# Side-chain replacements at the interface of a nanobody with a *Capnocytophaga* immunity protein

The target is immunity protein 8 of a *Capnocytophaga* polymorphic toxin system, or possibly one domain of it: MKELLFEEDKEYVAIVEASKCRTYIGFIEALNEAFFIHTGQEPHINDTMWYIFSSDVGHRKIKMLFMRSGALKKLPIYDEIIADLIQWKRYWESENAKNQLEWEFC

The starting binder is a nanobody of 116 residues: QVQLQESGGGLVQAGGSLRLSCVASGRLDSDYPMVWFRQAPGKERKFVAAIGRTRIIYAESVKGRFTISRDNAKNTVHLQMNSLKPEDTAVYYCHSPNFYTAEYYWGKGTQVTVSS

In silico complex, binder last:
Amino acid sequence: MKELLFEEDKEYVAIVEASKCRTYIGFIEALNEAFFIHTGQEPHINDTMWYIFSSDVGHRKIKMLFMRSGALKKLPIYDEIIADLIQWKRYWESENAKNQLEWEFC
Amino acid sequence: QVQLQESGGGLVQAGGSLRLSCVASGRLDSDYPMVWFRQAPGKERKFVAAIGRTRIIYAESVKGRFTISRDNAKNTVHLQMNSLKPEDTAVYYCHSPNFYTAEYYWGKGTQVTVSS
């Protein structure tokens, strides 16, 4: 019963608008929009990521689809975003064997 | 570099209360989440409660019984556990994930045992 707070089999798919990812704050805002996060405070990545990995999203399997990402791939911030995604994947997947964080740039 | 140390565990009868503390040896910024997890013998580690910059989150199994709070002046996070049940028996770990710096710290844990 308590373990049913997380959906373990179905993937949560979030559509991230990559055209907004020109700055790190823009990246945070794009994630907040994709996951319907409204904190009432200045954007901060720790708030965003804890929301995504919490029972509020409630899924063990999470996939981010970065739409319209061609321009993003040419920006220096792209390497920062990839590094963050890799470390967040390692964190999330180490917390439970059913946890999964994936992404695609479309 | 941050080290986390839990305290306040022990043996208590069902219906009783305990207050856990987690003290950070390095910088503890109120902008970063502090999390309690617990692990019962033979089971996977499970989320209990978190306190971050903008909100507090509880696992459904502890909501209304446990309260997380933070004392930034003392670099300390507390977990007040009321109405304890035998199923709350576990090692309780504090955890400090910083998703910006990629620094993920764990304490060594404190045992909580709730007898019938």

The site is largely helical. Target Trp50 lies against binder Val35, Phe47, Ala50, Pro97 and Phe99. The binder's CDR2 loop meets the target around Gln41, Asp47 and Tyr51, while CDR3 reaches target Asn46, Gln87, Trp88 and Tyr91. Numbering is sequential along each chain and follows no antibody scheme.

All structures and binding outcomes here are computed predictions, not measurements. Each variant is compared with the reference, the best design so far, and its replacements are carried forward only where stated.

## 1. T54Y

Binder Thr54, in CDR2, rests against target Thr39, Gln41 and Asp47. Once T54Y is in the sequence, predicted affinity is essentially unchanged. The tyrosine lies on target Gln41 and Glu42, apparently trading one set of contacts for another of similar worth.

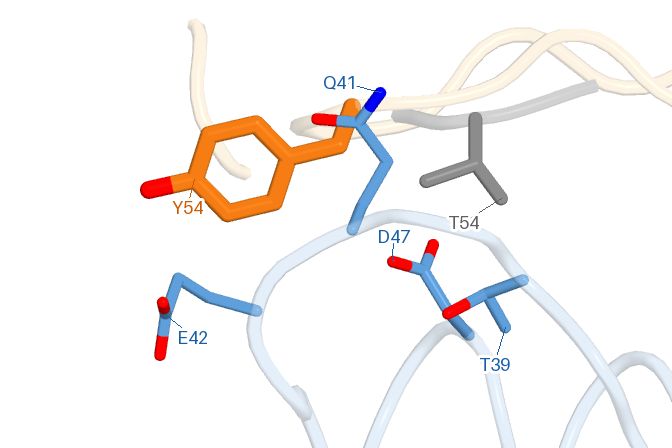
T54Y beside target Thr39, Gln41, Glu42 and Asp47, with the old side chain gray, the new one orange and target residues blue. Dashes in these pictures mark polar contacts in a single prediction; only those that persist from model to model count as bonds in the text.

## 2. F99W

Binder Phe99, in CDR3, sits among target Asn46, Met49, Trp50, Phe53, Trp88 and Tyr91, with backbone hydrogen bonds to Asn46, Gln87 and Trp88. If F99W is tested, it is expected to come out behind the reference. The variant cannot be placed reliably on the target. The larger indole probably overfills a pocket suited to a phenyl ring.

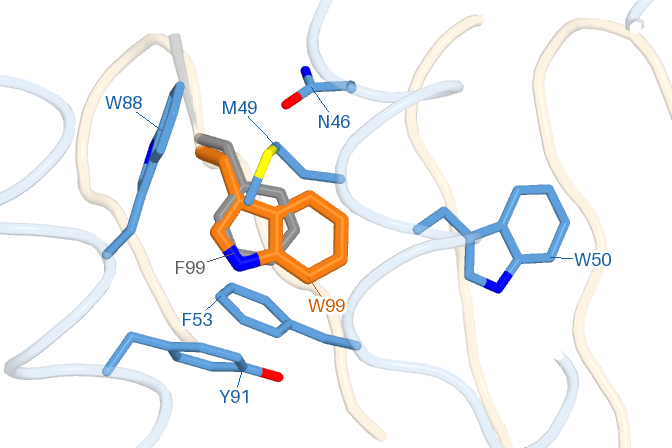
F99W among target Asn46, Met49, Trp50, Phe53, Trp88 and Tyr91.

## 3. Y58R

Binder Tyr58, in CDR2, has no lasting contact with the target. When Y58R enters the binder, modelled affinity holds. Arginine finds no partner either, which may explain why the added charge matters little.

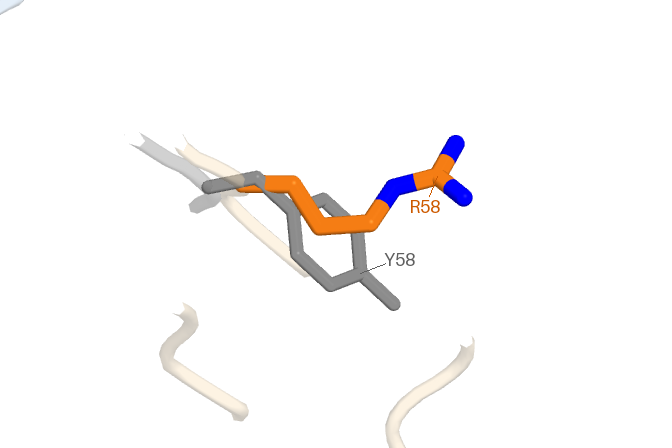
Y58R, with no target residue near enough to draw.

## 4. Y104F

Binder Tyr104, in CDR3, hydrogen-bonds to target Gln87 and leans on Tyr91. With Y104F in place, affinity is predicted to be lower, and the binding geometry is uncertain. Only the hydroxyl is removed, so the loss of its hydrogen bond is the likely cause.

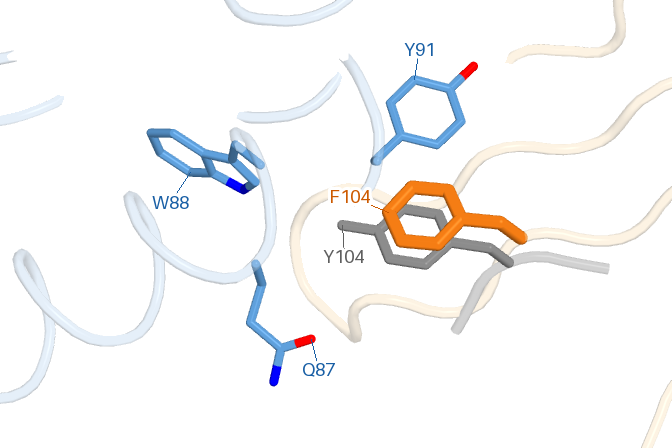
Y104F beside target Gln87, Trp88 and Tyr91.

## 5. Y58D + N98G + A102K

Binder Tyr58 has no stable partner, while in CDR3 Asn98 grazes target Asn46 and Ala102 rests on target Gln87. This variant is expected to fall far behind the reference, and no dependable complex emerges. Glycine may loosen the loop, or lysine may fit poorly against the helix, but the effects cannot be separated.

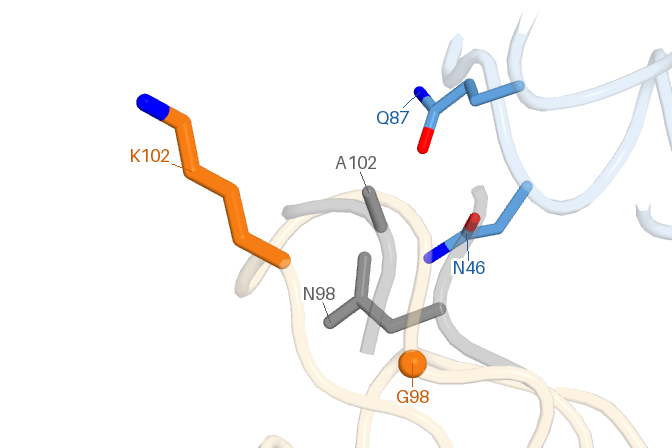
A102K and N98G overlaid on the earlier design's pose, with target Asn46 and Gln87.

## 6. N98L

Binder Asn98, which only brushes target Asn46, is now replaced alone. When leucine takes its place, predicted affinity falls sharply, and the binder has no reliable placement. So slight a contact does not explain the loss. The polar amide may help to shape CDR3 next to binder Phe99.

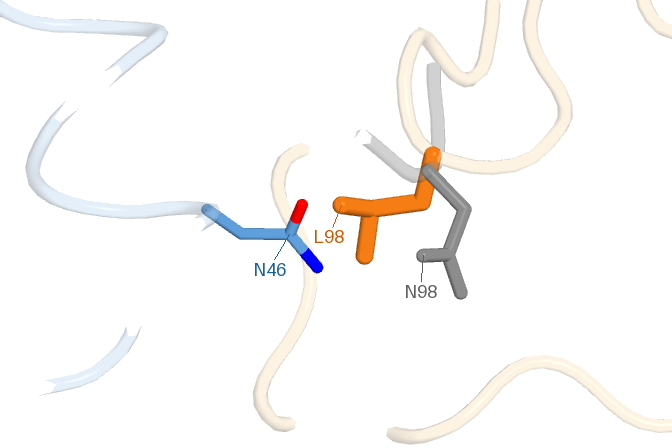
N98L overlaid on the earlier design's pose, with target Asn46.

## 7. P33L + V35Y + N98A

In CDR1, binder Pro33 touches target Asn46 and binder Val35 touches target Trp50, while Asn98 of CDR3 skims the same asparagine. Once all three are replaced, computed affinity is much lower, with no trustworthy bound structure. Crowding by the larger CDR1 side chains and loss of the amide are both plausible causes.

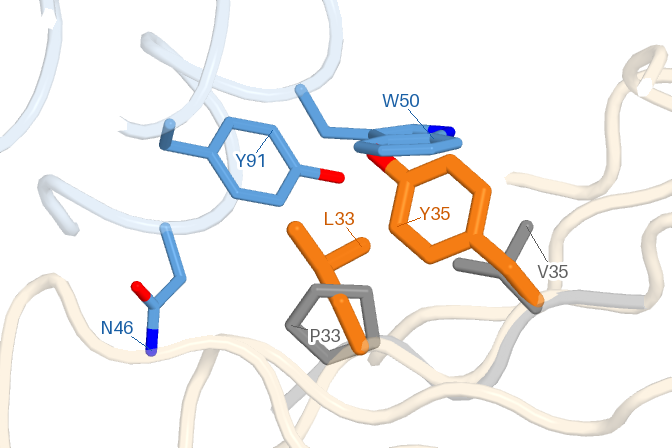
V35Y and P33L overlaid on the earlier design's pose, with target Asn46, Trp50 and Tyr91.

## 8. Y32H + R53K + Y104L

Binder Tyr32, in CDR1, grazes target Asn46. Arg53, in CDR2, bonds to the target's Glu42 backbone, lies on His44 and forms a salt bridge with Asp47. Binder Tyr104 meets target Gln87 and Tyr91. If tested, the variant is expected to trail the reference by a wide margin. Its contacts are uncertain, though the Tyr104 hydroxyl is again missing, which may contribute.

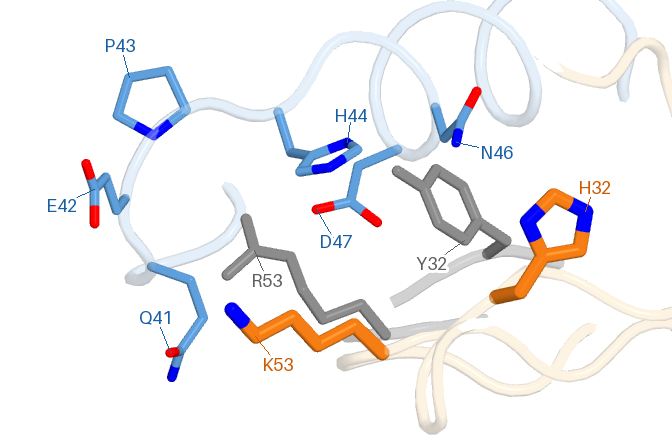
R53K and Y32H overlaid on the earlier design's pose, near target Glu42, His44, Asn46 and Asp47.

## 9. R55F + Y100L

Binder Arg55, in CDR2, touches target Tyr51 and forms a salt bridge with Asp56. Tyr100, in CDR3, covers target Tyr24 and Ile45. When both are replaced, predicted affinity rises, and the variant becomes the reference.

Phe55 spreads over target Asp47, Trp50 and Tyr51. Leu100 keeps its predecessor's partners, and both its backbone and binder Asn98 gain hydrogen bonds to target Asn46. Aromatic packing may be worth more here than the salt bridge, although neither replacement is tried alone.

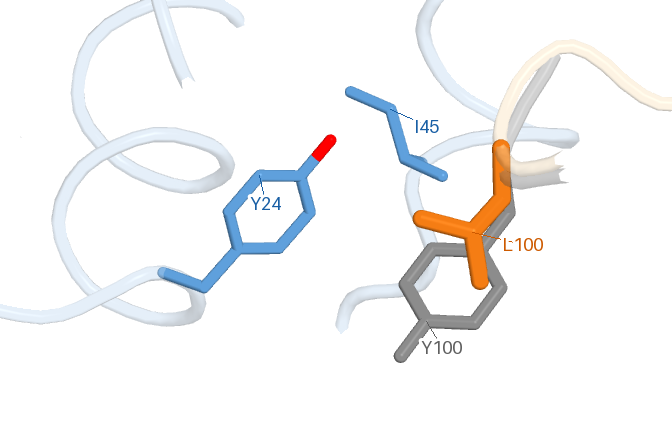
Y100L beside target Tyr24 and Ile45.

## 10. I57L + L100F

Binder Ile57, in CDR2, rests on target Tyr51, and binder Leu100 on target Tyr24 and Ile45. This pair is expected to come out level with the reference. Both positions keep their packing, though the backbone bond from position 100 to target Asn46 is lost. These patches seem to accept more than one hydrophobic shape.

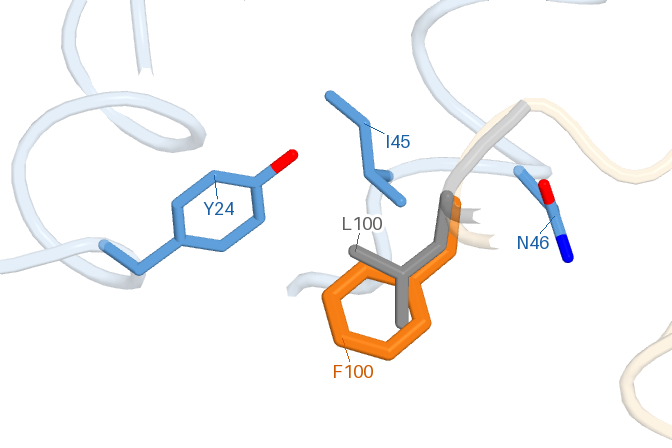
L100F beside target Tyr24, Ile45 and Asn46.

## 11. V35M + L100H + Y104H

Binder Val35 meets target Trp50, Leu100 meets target Tyr24, Ile45 and Asn46, and Tyr104 meets target Gln87 and Tyr91. With these replacements in the sequence, predicted affinity is far lower, and no convincing complex forms. Methionine may crowd the tryptophan, while the histidines may weaken hydrophobic packing and forfeit the tyrosine's hydrogen bond.

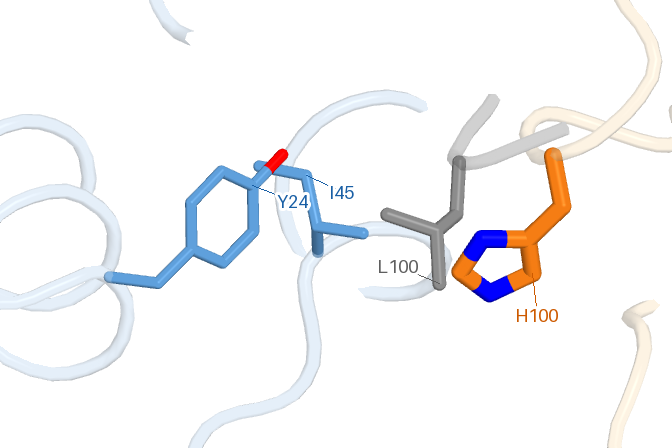
L100H overlaid on the earlier design's pose, with target Tyr24 and Ile45.

## 12. R53L

In the current reference, binder Arg53 retains only its hydrogen bond to the backbone of target Glu42. When R53L is introduced, modelled affinity rises, and the replacement is kept. Leucine settles on target His44, binder Thr54 gains a backbone bond to target Asp47, and framework Phe47 reaches target Asp56. A compact nonpolar side chain probably lets CDR2 seat more closely.

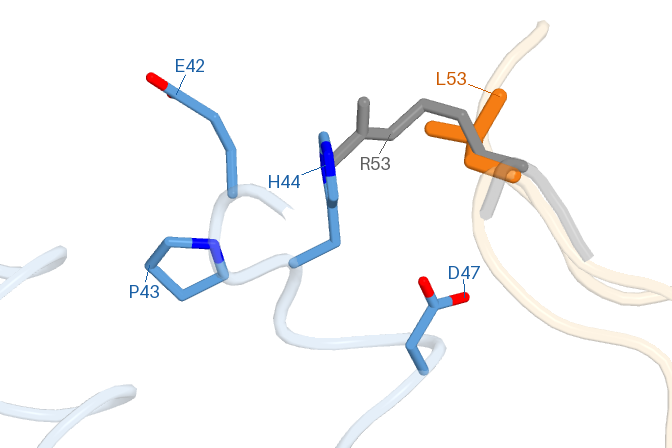
R53L beside target Glu42, Pro43, His44 and Asp47.

## 13. T54V + F55R

Binder Thr54 touches target Gln41 and bonds to Asp47 through both backbone and side chain. Binder Phe55 covers target Asp47, Trp50 and Tyr51. If tested, the variant is expected to finish behind the reference. Valine touches target Thr39 and Gln41 but makes neither bond, and arginine recovers the salt bridge to target Asp56 while leaving Asp47 and Trp50. Either loss could be responsible.

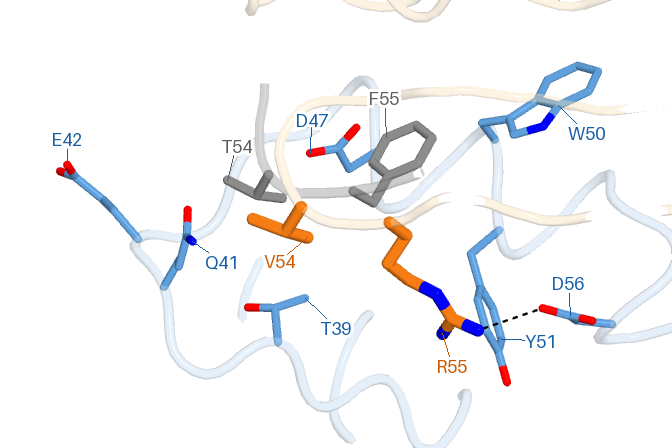
T54V and F55R near target Thr39, Gln41, Asp47, Trp50, Tyr51 and Asp56.

## 14. T54Y

Binder Thr54, against target Gln41 and Asp47, again becomes tyrosine, this time between binder Leu53 and Phe55. Once it does, computed affinity is about the same. The Gln41 contact and the backbone bond to Asp47 persist, suggesting that the threonine's side-chain bond is dispensable.

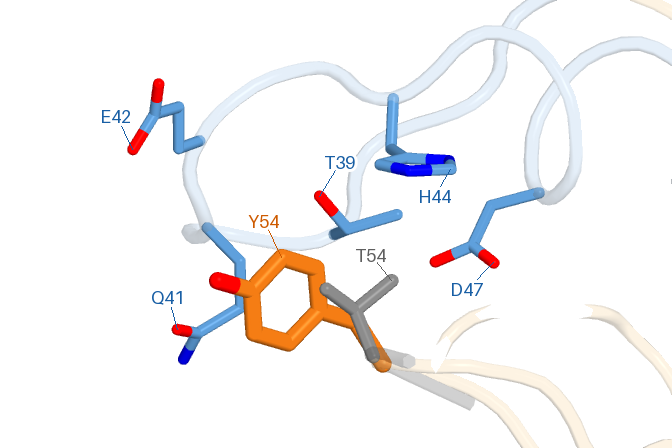
T54Y beside target Thr39, Gln41, Glu42, His44 and Asp47.

## 15. A59D + P97M

Binder Ala59, in CDR2, grazes target Asp56, and Pro97, in CDR3, now only skims target Asn46, Trp50 and Tyr91. When both are replaced, predicted affinity falls steeply. Met97 lies on target Tyr91, Asp59 brushes target Leu4 instead of Asp56, and binder Phe47 loses that aspartate too. Repulsion between the carboxylates, or excess bulk at position 97, may shift the binder.

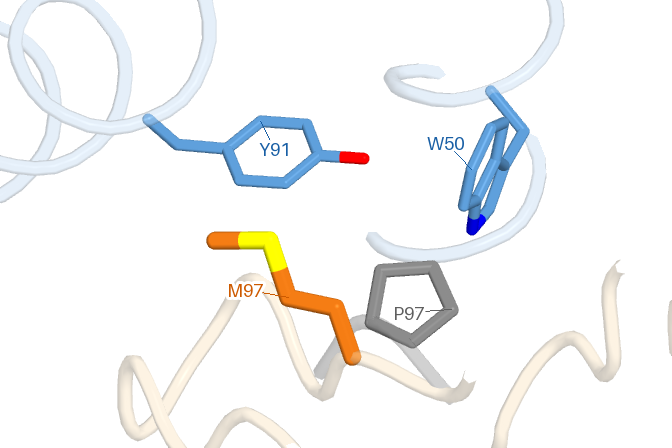
P97M beside target Trp50 and Tyr91.

## 16. A59G

Binder Ala59, at the edge of target Asp56, loses its methyl group. The variant is expected to stand level with the reference. Glycine makes the same faint contact, so the methyl appears to add little.

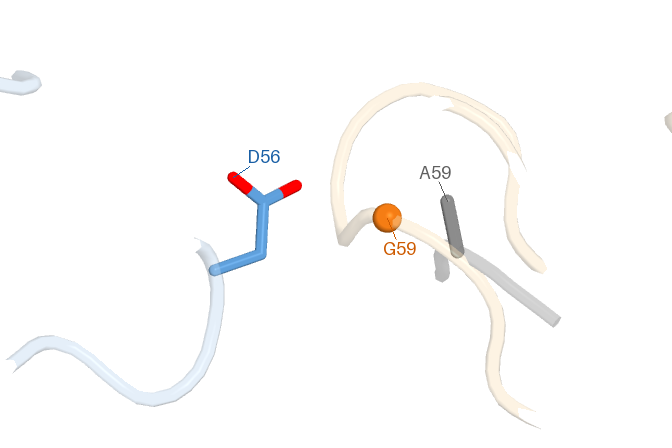
A59G beside target Asp56.

## 17. A102H

Binder Ala102 contacts only target Gln87. Once A102H is in the sequence, predicted affinity is higher, and the variant becomes the reference. Histidine hydrogen-bonds to target Asp84 and lies against Asp84, Gln87 and Trp88, while binder Asp31 picks up target His44. The polar ring probably helps by reaching helix surface that alanine leaves uncovered.

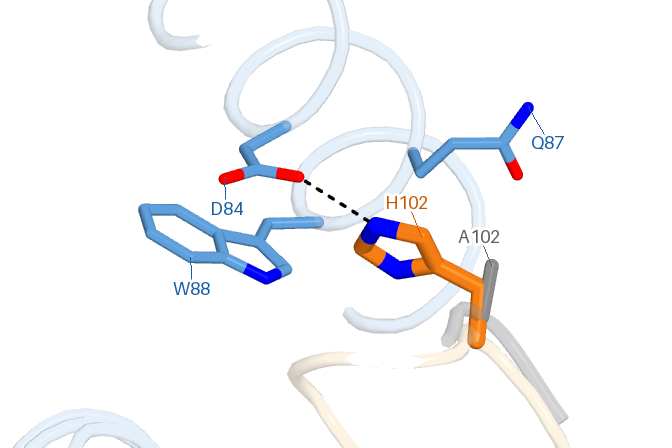
A102H beside target Asp84, Gln87 and Trp88.

## 18. T54Y + I57K + P97G

Binder Thr54 meets target Thr39, Gln41 and Asp47, Ile57 rests on target Tyr51, and Pro97 lightly touches target Asn46, Trp50 and Tyr91. When all three are replaced, modelled affinity rises, and the set is kept.

Tyr54 preserves the backbone bond to target Asp47. Lys57 lies along target Tyr51 and Ser54 and hydrogen-bonds to their backbones, while Gly97 gains a backbone bond to target Trp50. Binder His95 now meets that tryptophan as binder Phe37 and Phe47 leave it. Since T54Y alone is twice neutral, the gain probably involves Lys57, Gly97 or both.

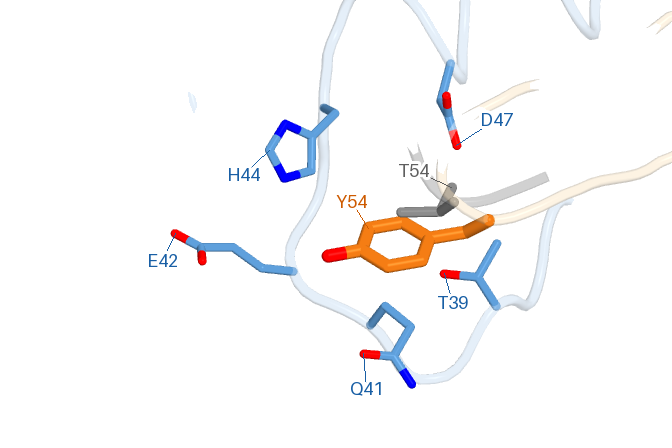
T54Y near target Thr39, Gln41, Glu42, His44 and Asp47.

## The resulting design and the target's preferences

The best design carries R53L + T54Y + R55F + I57K + P97G + Y100L + A102H and is predicted to bind far better than the start, through a confidently modelled interface: QVQLQESGGGLVQAGGSLRLSCVASGRLDSDYPMVWFRQAPGKERKFVAAIGLYFIKYAESVKGRFTISRDNAKNTVHLQMNSLKPEDTAVYYCHSGNFLTHEYYWGKGTQVTVSS

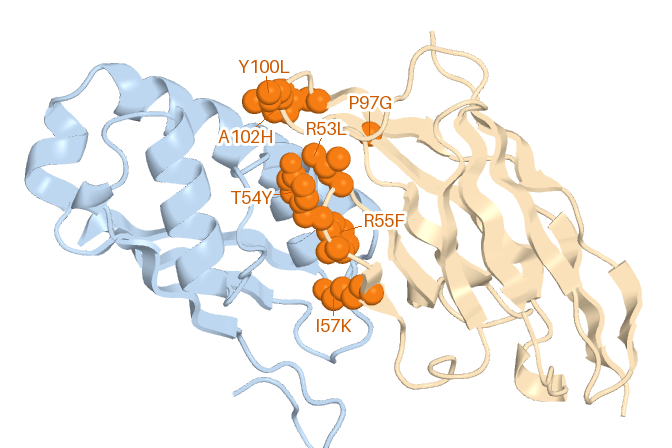
The whole final complex, with the target pale blue, the binder pale orange and side chains that differ from the start as orange spheres.

In CDR3, the predictions favor Phe99 in the pocket lined by target Met49, Trp50, Phe53, Trp88 and Tyr91, with Asn98 beside target Asn46 and Tyr104 against target Tyr91. They also favor histidine at binder position 102, within reach of target Asp84. Position 100 appears to need a hydrophobic side chain over target Tyr24 and Ile45, with some latitude in shape.

In CDR2, they favor leucine over arginine at position 53, against target His44. Binder Phe55 over target Trp50 and Tyr51, a lysine at 57 that reaches the target backbone, and Gly97 in CDR3 are also favored, though only as parts of combined changes. Binder position 54 accepts threonine or tyrosine, 58 tyrosine or arginine, and 59 alanine or glycine.

The predictions argue against enlarging binder Phe99, removing the Tyr104 hydroxyl or replacing Asn98, despite its slight initial contact. With less certainty, because these changes come only in combinations, they discourage added bulk at binder positions 33, 35 and 97 around target Trp50, and an acidic residue facing target Asp56.